Substitutions in a minibinder against an Elioraea tepidiphila epimerase

Target, a dTDP-4-dehydrorhamnose 3,5-epimerase family protein: MTLSFHATSVPGVLVATGPGGADGGPEPIYAAGDAPPTLRGRLARVELFRLAGQGALRGLYRAPDQVMLRCVQGRVWAVAVDLRAESPAFRRSVGVELTVSGPGLVVPAGCAHGFVALAERTTVLRFAAAEASGSGLRWDDPALAVAWPVTSVMVAPEERAFPGFVAPG

Starting binder, 82 residues: RTLVEVLRARLAGDPPEIERLTLESVDDDGDLVLTAEFDDGSAFRLVGRPRPEPDSDDPDVQVIDFKLAVRLKGNPRFRLDD

Modelled complex:
């Protein structure tokens, strides 16, 4: 059982793929020999997100450390947005469809992440290294221009109150 | 308990780093089963149950509370458990 990590256009944002295919089988989440060293010891806390309808959106979140996202029911479009001022990908984003037994998405510190349900019943697991104490950012901020593949979103009240992005300097 | 905390409660000495983590199952209630394998050859099956986050009113976000269910391979550093 092999887990592979594939680079994206945003440095440190990785797509994790396993053997895949058959439903119901065990899904590798992490393997130290295959994973980047920054993930070692970083997947200790697990959160479960229930997305009740297509278009339900969570994010954007700026976690203080790396996170990994996995879809365990339904489908999501997951994004990572590079907020690292010195990055060659500053303010760029990548989006990946996550499905049951499909890929996972690794998002490093300094990036924001979020996801939107593409199915009626969707469940996402977020693996994190530590107690979350991050901050939020508007999903629809025009300076980040994240491309969400839905025309209508349902956003929780807390996330509607998230601030917009303020670029440094 | 987080995944790391439940393992620390069962180990003597320095906690080993997880070598491999496998999601065995997730049921409709959100209960999940993981297998954690360590670099010293030991392995455990962990059962996690969703719990409300104490500092959040959002019912759609839950934190998984783990307990050790089954030891699959022994490790001499493990404490006797209940």
């Amino acid at each position: 059982m092999t887990l592979s990590f594939h680079a994206t256009s945003v440095p440190g944002v990785l797509v994790a793929t396993g053997p895949g295919g058959a439903d119901g089988g065990p899904e590798p989440i992490y393997a130290a020999g295959d994973a980047p060293p920054t993930l070692r010891g970083r997947l200790a806390r697990v959160e479960l997100f229930r997305l009740a309808g297509q278009g339900a959106l969570r994010g954007l979140y700026r976690a203080p450390d790396q996170v990994m996202l996995r879809c365990v029911q339904g489908r999501v479009w997951a994004v990572a947005v590079d907020l690292r001022a010195e990055s060659p990908a500053f303010r760029r984003s990548v989006g990946v469809e996550l499905t049951v037994s499909g890929p996972g998405l690794v998002v490093p510190a300094g990036c924001a992440h979020g996801f939107v349900a593409l199915a009626e019943r969707t469940t996402v697991l977020r693996f994190a290294a530590a107690e979350a104490s991050g901050s939020g950012l508007r999903w629809d901020d025009p300076a980040l221009a994240v491309a969400w593949p839905v025309t209508s979103v349902m956003v929780a009240p807390e996330e509607r109150a998230f601030p917009g992005f303020v670029a440094p300097g | 308990r987080t995944l790391v905390e439940v393992l620390r409660a069962r180990l003597a000495g320095d906690p080993p780093e997880i070598e491999r983590l496998t999601l065995e199952s997730v049921d409709d209630d959100g209960d999940l089963v993981l297998t954690a394998e360590f670099d010293d050859g030991s392995a455990f099956r962990l059962v996690g149950r969703p719990r409300p986050e104490p500092d959040s009113d959002d019912p759609d976000v839950q934190v998984i509370d783990f307990k050790l269910a089954v030891r699959l391979k022994g490790n001499p550093r493990f404490r006797l458990d209940d």

The site centred on two stretches of target strand. The binder's first strand made backbone hydrogen bonds along target Glu27 to Ala32, and its fourth strand and the preceding loop did so along Val46 to Arg50. Nonpolar target side chains, including Ile29, Val46, Leu48, Val72 and Leu125, offered packing surfaces, while Arg40, Arg45 and Arg50 supplied positive charge. All structures and effects here came from a prediction model, and real binding may differ.

Each round altered the baseline, the best binder so far, and only helpful substitutions were carried forward.

The first round put arginine in place of Glu17 and was predicted to be very harmful. This binder loop glutamate had rested against target Arg40, whereas the arginine found no steady partner. Bringing a positive charge up to another probably made the approach unfavorable.

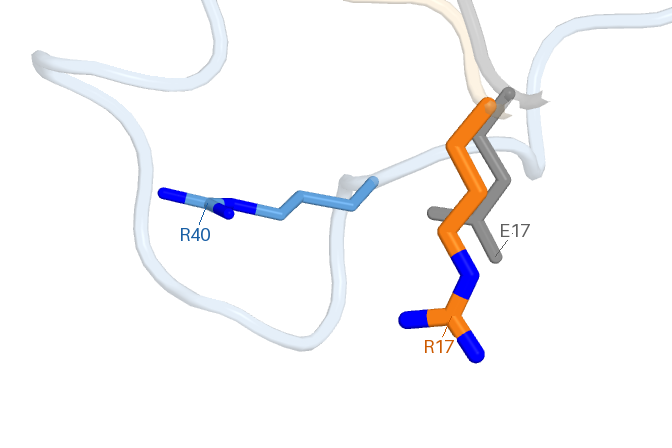
Arginine in place of binder Glu17 near target Arg40, with the old side chain gray, the new one orange and target residues blue. Only one of the repeated predictions is pictured each time, with dashes for its possible hydrogen bonds; some don't hold up in repeat predictions, and the text doesn't count them.

Threonine in place of Val4, leucine in place of Arg71 and glutamate in place of Arg77 came next, and were together predicted to be harmful. Position 4, in the first helix, lost its packing on target Ala44, while the other two had no steady target contact before or after. Binder Phe66 gained contacts with target Ala44 and Arg45, but links to target Arg45, Arg50 and Leu125 were lost elsewhere. No single substitution could be blamed.

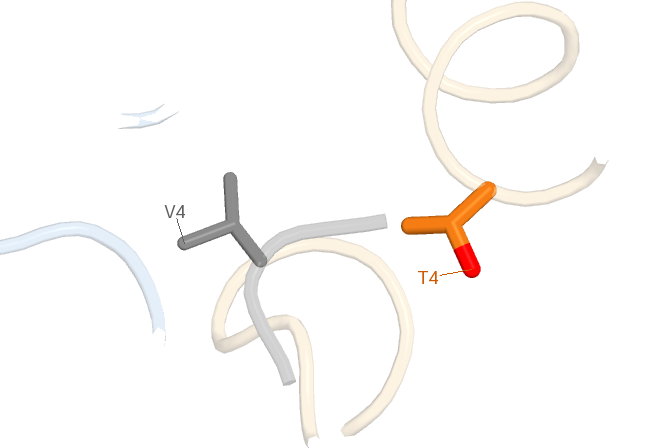
Threonine in place of binder Val4, with the old binder laid onto the new pose.

Round three combined threonine in place of Val4, phenylalanine in place of Leu11 and phenylalanine in place of Gln62, a set predicted to be helpful. On the fourth strand, Gln62 had hydrogen-bonded to target Arg50. The phenylalanine instead packed against target Leu48 and Arg50 and kept the backbone bond to Leu48. An aromatic ring can cover both a leucine and an arginine's long side chain, which may explain the gain, though it was never tested alone. Thr4 only grazed target Ala44, and position 11 stayed out of contact. All three entered the baseline.

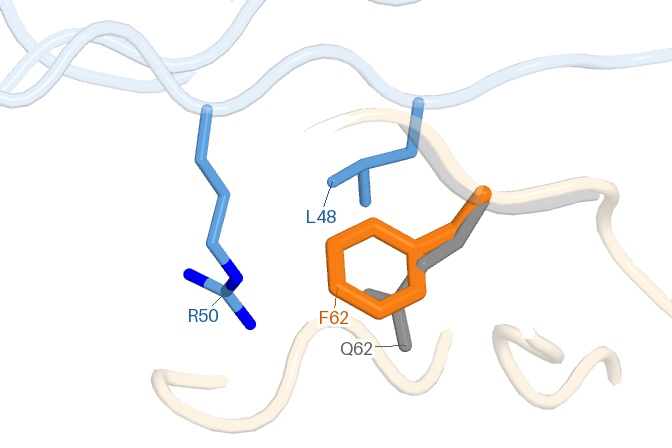
Phenylalanine in place of binder Gln62, with target Leu48 and Arg50.

Isoleucine in place of Val26, with serine in place of Val63, was predicted to be harmful. Ile26, on the first strand, packed on target Val72 as valine had. On the fourth strand, Ser63 gave up valine's packing on target Arg45 and merely brushed Val46, and binder Asp29 lost its hydrogen bond to target Arg50. Serine offers less surface and favors strands less than valine, making it a plausible but unproven cause.

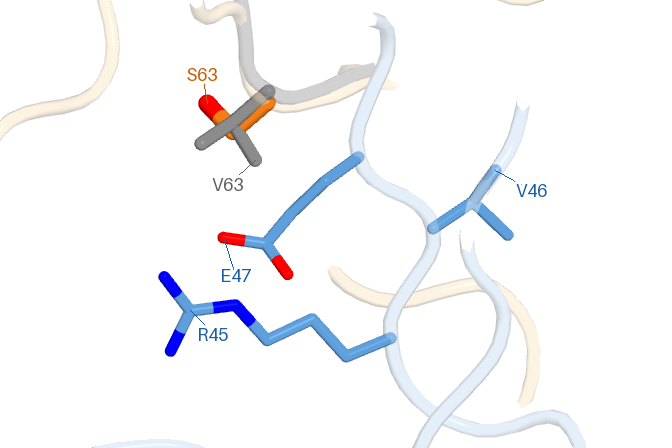
Serine in place of binder Val63, with target Arg45, Val46 and Glu47.

The fifth round tried valine in place of Ile18, isoleucine in place of Glu53 and glutamine in place of Phe66, and the prediction was harmful. Loop residue 18 went from packing on target Tyr30 to skimming it. Ile53, also in a loop, escaped glutamate's proximity to target Glu47 but forfeited the salt bridge to Arg45. Gln66, on the fourth strand, lost the packing on target Val46. These losses could not be weighed separately.

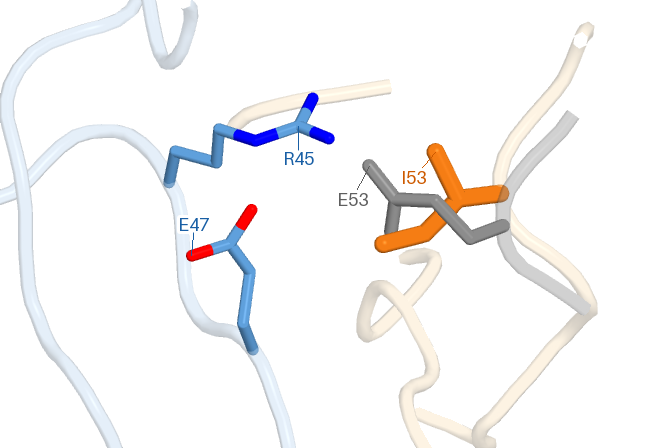
Isoleucine in place of binder Glu53, with target Arg45 and Glu47.

Methionine in place of Thr4 was predicted to be very harmful. Threonine had lightly touched target Ala44, while methionine grazed Leu43, and neighboring binder Leu3 lost its backbone bond and packing with Ala44. A new salt bridge from binder Glu19 to target Arg40 did not compensate. The longer side chain probably unseated this end of the helix.

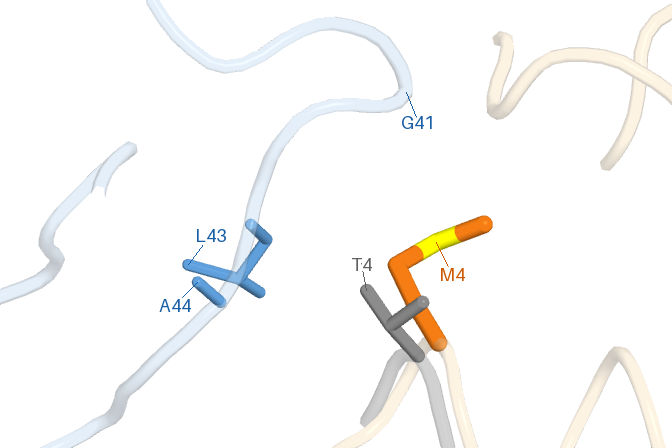
Methionine in place of binder Thr4, with target Gly41, Leu43 and Ala44.

For methionine in place of Phe66, the prediction was harmless. The ring's packing on target Val46 disappeared, while binder Leu21 gained packing on target Phe127. Either that contact was dispensable or the gain offset it.

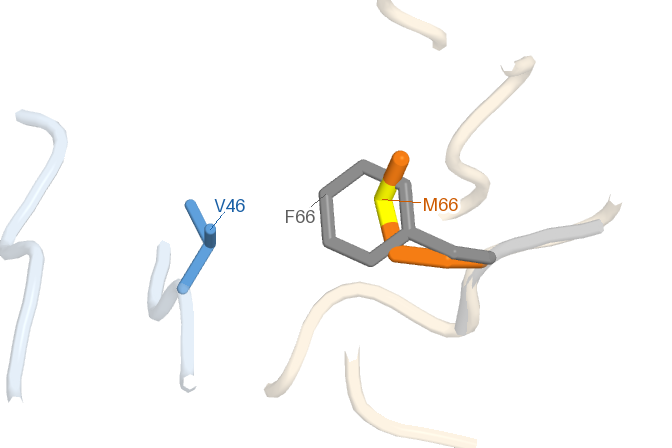
Methionine in place of binder Phe66, with target Val46.

Round eight paired isoleucine in place of Val26 with leucine in place of Phe38 and was predicted to be helpful. Where valine had packed on target Val72, isoleucine lightly touched Leu48, Val72 and Thr123. Position 38, on the second strand, had no steady target contact in either form, and binder Ser56 gained a hydrogen bond to target Glu158. The contacts did not reveal which substitution mattered, although Ile26 was evidently acceptable in this company. Both joined the baseline.

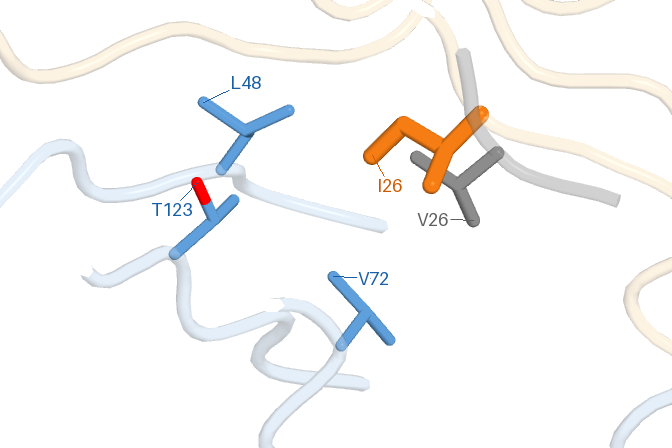
Isoleucine in place of binder Val26, with target Leu48, Val72 and Thr123.

Isoleucine in place of Phe78 was predicted to be harmless. Neither side chain at this loop position engaged the target, and contacts gained elsewhere with target Met1 and Tyr30 brought no clear benefit.

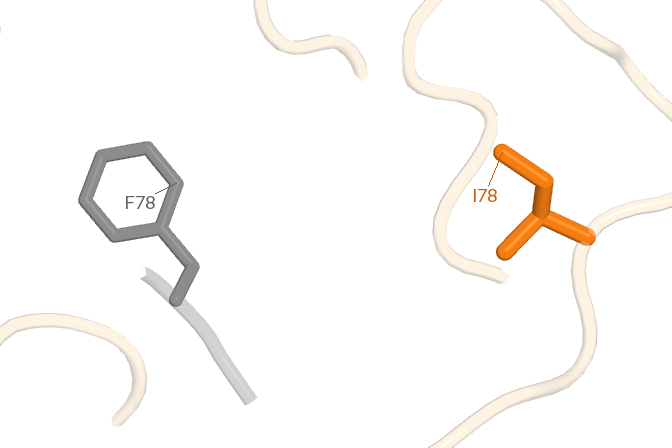
Isoleucine in place of binder Phe78, with the old binder laid onto the new pose.

With threonine in place of Ser56, the predicted effect was neutral. Both residues carry a hydroxyl, and the hydrogen bond from this loop to target Glu158 persisted.

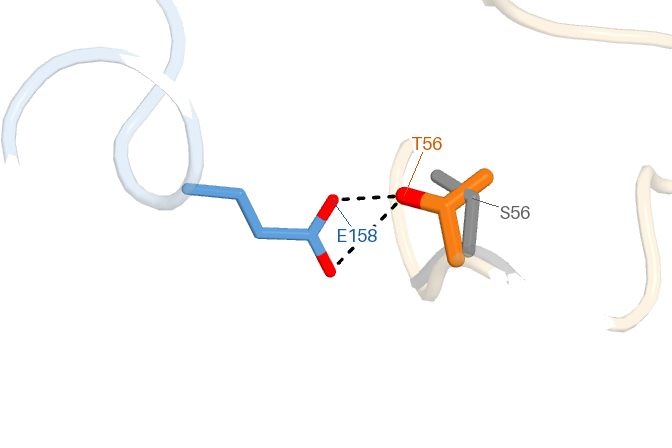
Threonine in place of binder Ser56, with target Glu158.

Serine in place of Asp29 and alanine in place of Phe66 were jointly predicted to be very harmful. The loop backbone at Asp29 had hydrogen-bonded to target Arg50, which Ser29 hardly reached. Ala66 lost the packing on target Val46, and the bond from binder Ser56 to target Glu158 also went. Since methionine had lost the same Val46 contact harmlessly, likelier causes were the removal of an acid near Arg50 or a cavity left by the much smaller alanine.

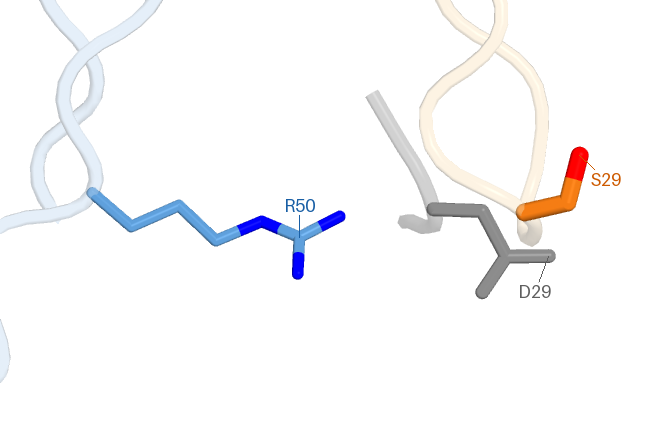
Serine in place of binder Asp29, with target Arg50.

Round twelve, isoleucine in place of Leu7, was predicted to be helpful and became the baseline. This first-helix position had no steady target contact with either side chain. Elsewhere, binder Ile26 gained packing on target Leu125 and binder Leu3 lost packing on target Ala44. The benefit was presumably indirect, perhaps through the binder's internal packing.

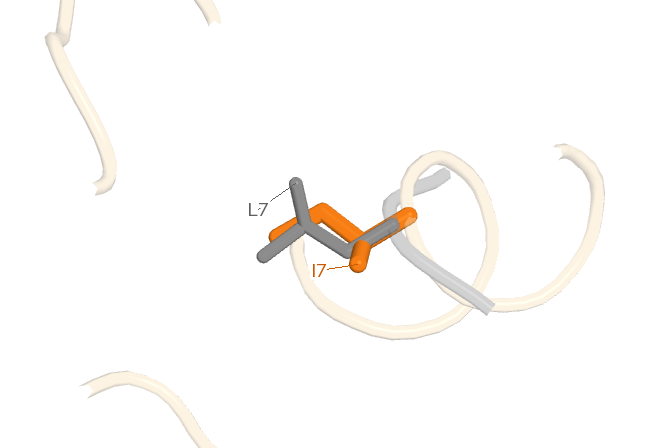
Isoleucine in place of binder Leu7.

Valine in place of Leu32 plus alanine in place of Val70 was predicted to be harmless. The shorter residue 32, on the second strand, no longer reached target Leu125, and fourth-strand residue 70 had no steady contact either way. Binder Ile26 still packed on Leu125, which may have made the loss affordable.

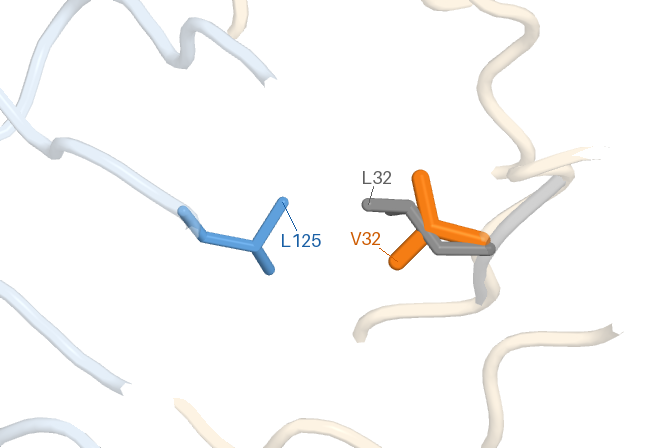
Valine in place of binder Leu32, with target Leu125.

Tested alone, valine in place of Ile18 was predicted to be harmful. It still packed on target Tyr30, but the surroundings shifted. Binder contacts with target Arg40, Arg45 and Phe127 were lost, while others formed with Pro28, Tyr30 and Val72. Isoleucine's extra carbon may have helped hold the loop in a better position.

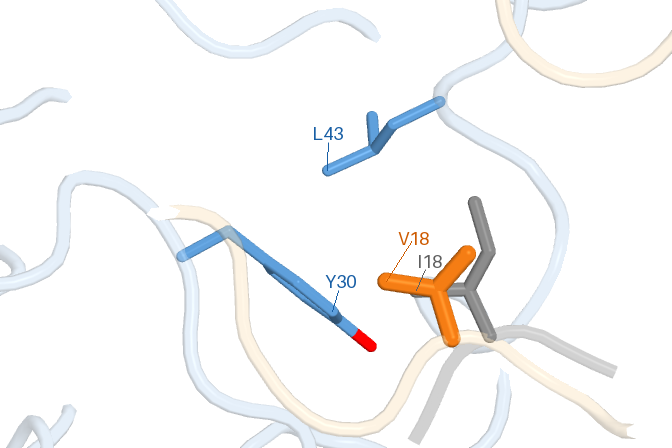
Valine in place of binder Ile18, with target Tyr30 and Leu43.

Aspartate in place of Val47 made no predicted difference. This third-strand position lacked steady target contact before and after, despite the new charge.

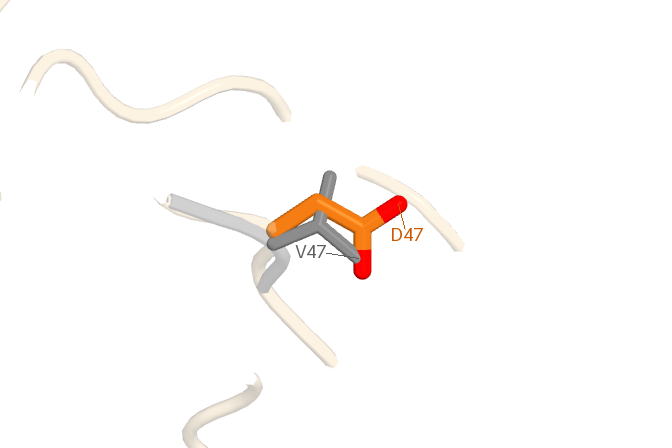
Aspartate in place of binder Val47.

Combining valine in place of Leu32, aspartate in place of Val47 and alanine in place of Val70 was predicted to be harmless. Residue 32 again lost target Leu125, and the other two remained out of contact. Binder Ser56 also let go of target Glu158, suggesting that this bond was not essential.

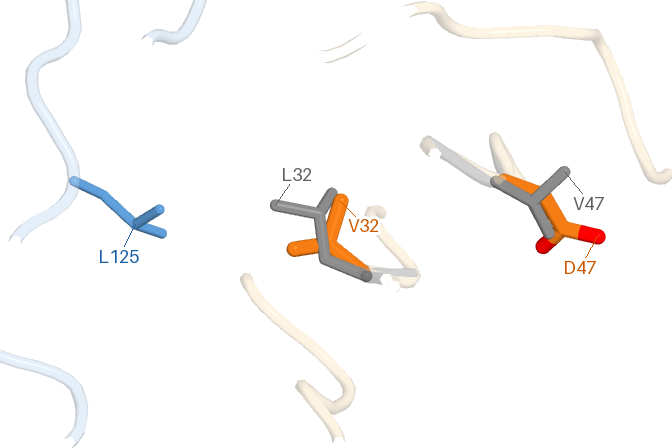
Valine in place of binder Leu32 and aspartate in place of Val47, with target Leu125.

Threonine in place of Ser56, retried on the newer baseline, was again predicted to be harmless. The hydroxyl kept its bond to target Glu158, and binder Ile26 lost its packing on target Leu125 without evident cost.

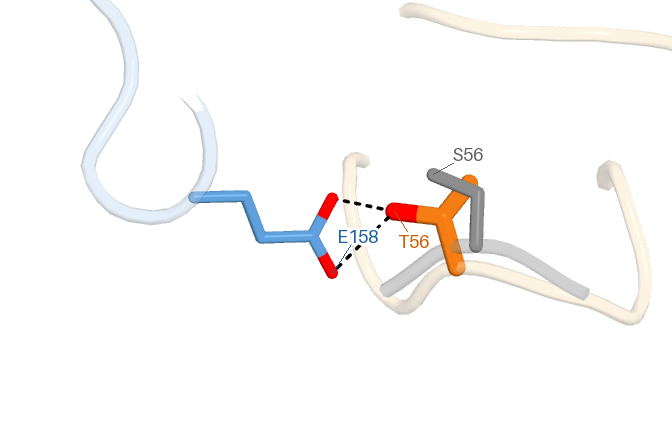
Threonine in place of binder Ser56, with target Glu158.

Glutamate in place of Pro76 was predicted to be neutral. Neither residue at this loop position made steady contact with the target.

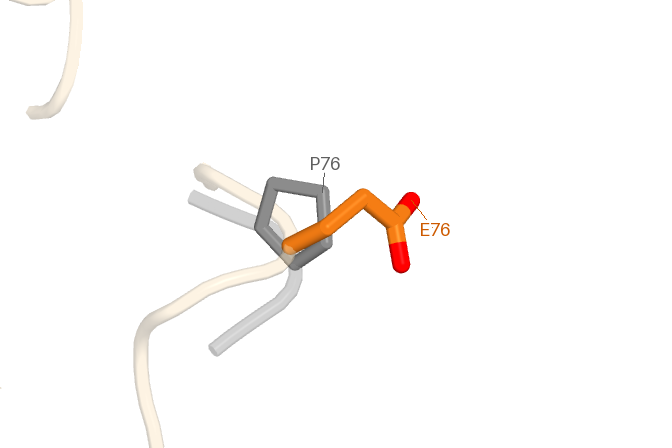
Glutamate in place of binder Pro76.

The best design was the round twelve baseline, carrying Thr4, Ile7, Phe11, Ile26, Leu38 and Phe62. It was predicted to be far better than the start, with a confidently modelled interface.

Final binder: RTLTEVIRARFAGDPPEIERLTLESIDDDGDLVLTAELDDGSAFRLVGRPRPEPDSDDPDVFVIDFKLAVRLKGNPRFRLDD

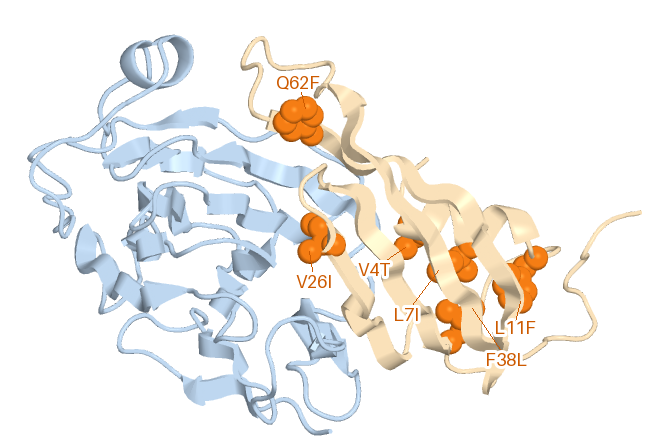
The final complex, with the target pale blue, the binder pale orange and side chains that differ from the start shown as orange spheres.

Overall, the predictions favored a binder that paired its backbone with both target stretches, through Glu19, Leu21 and Leu23 on one side and Asp60, Phe62 and Ile64 on the other. Nonpolar side chains covered these pairings: Ile18 on target Tyr30, Leu21 and Leu23 on Ile29, and Ile64 on Val46 and Leu48. Phe62 over target Leu48 and Arg50, and Ile26 on target Val72, were favored as parts of combinations. Acidic residues suited the target's arginines, with binder Glu17 near Arg40 the clearest case, and Glu53 near Arg45 and Asp29 near Arg50 less certain.

The predictions argued against a positive charge at binder position 17, a long side chain at 4, where a small one let Leu3 bond to target Ala44, and shortening Ile18. Serine at 29 or 63 and alanine or glutamine at 66 were suspect, though never isolated. Binder positions 32, 47, 56, 70, 76 and 78 tolerated the substitutions tried, while the preference for isoleucine at 7 suggested that residues without target contact could still matter.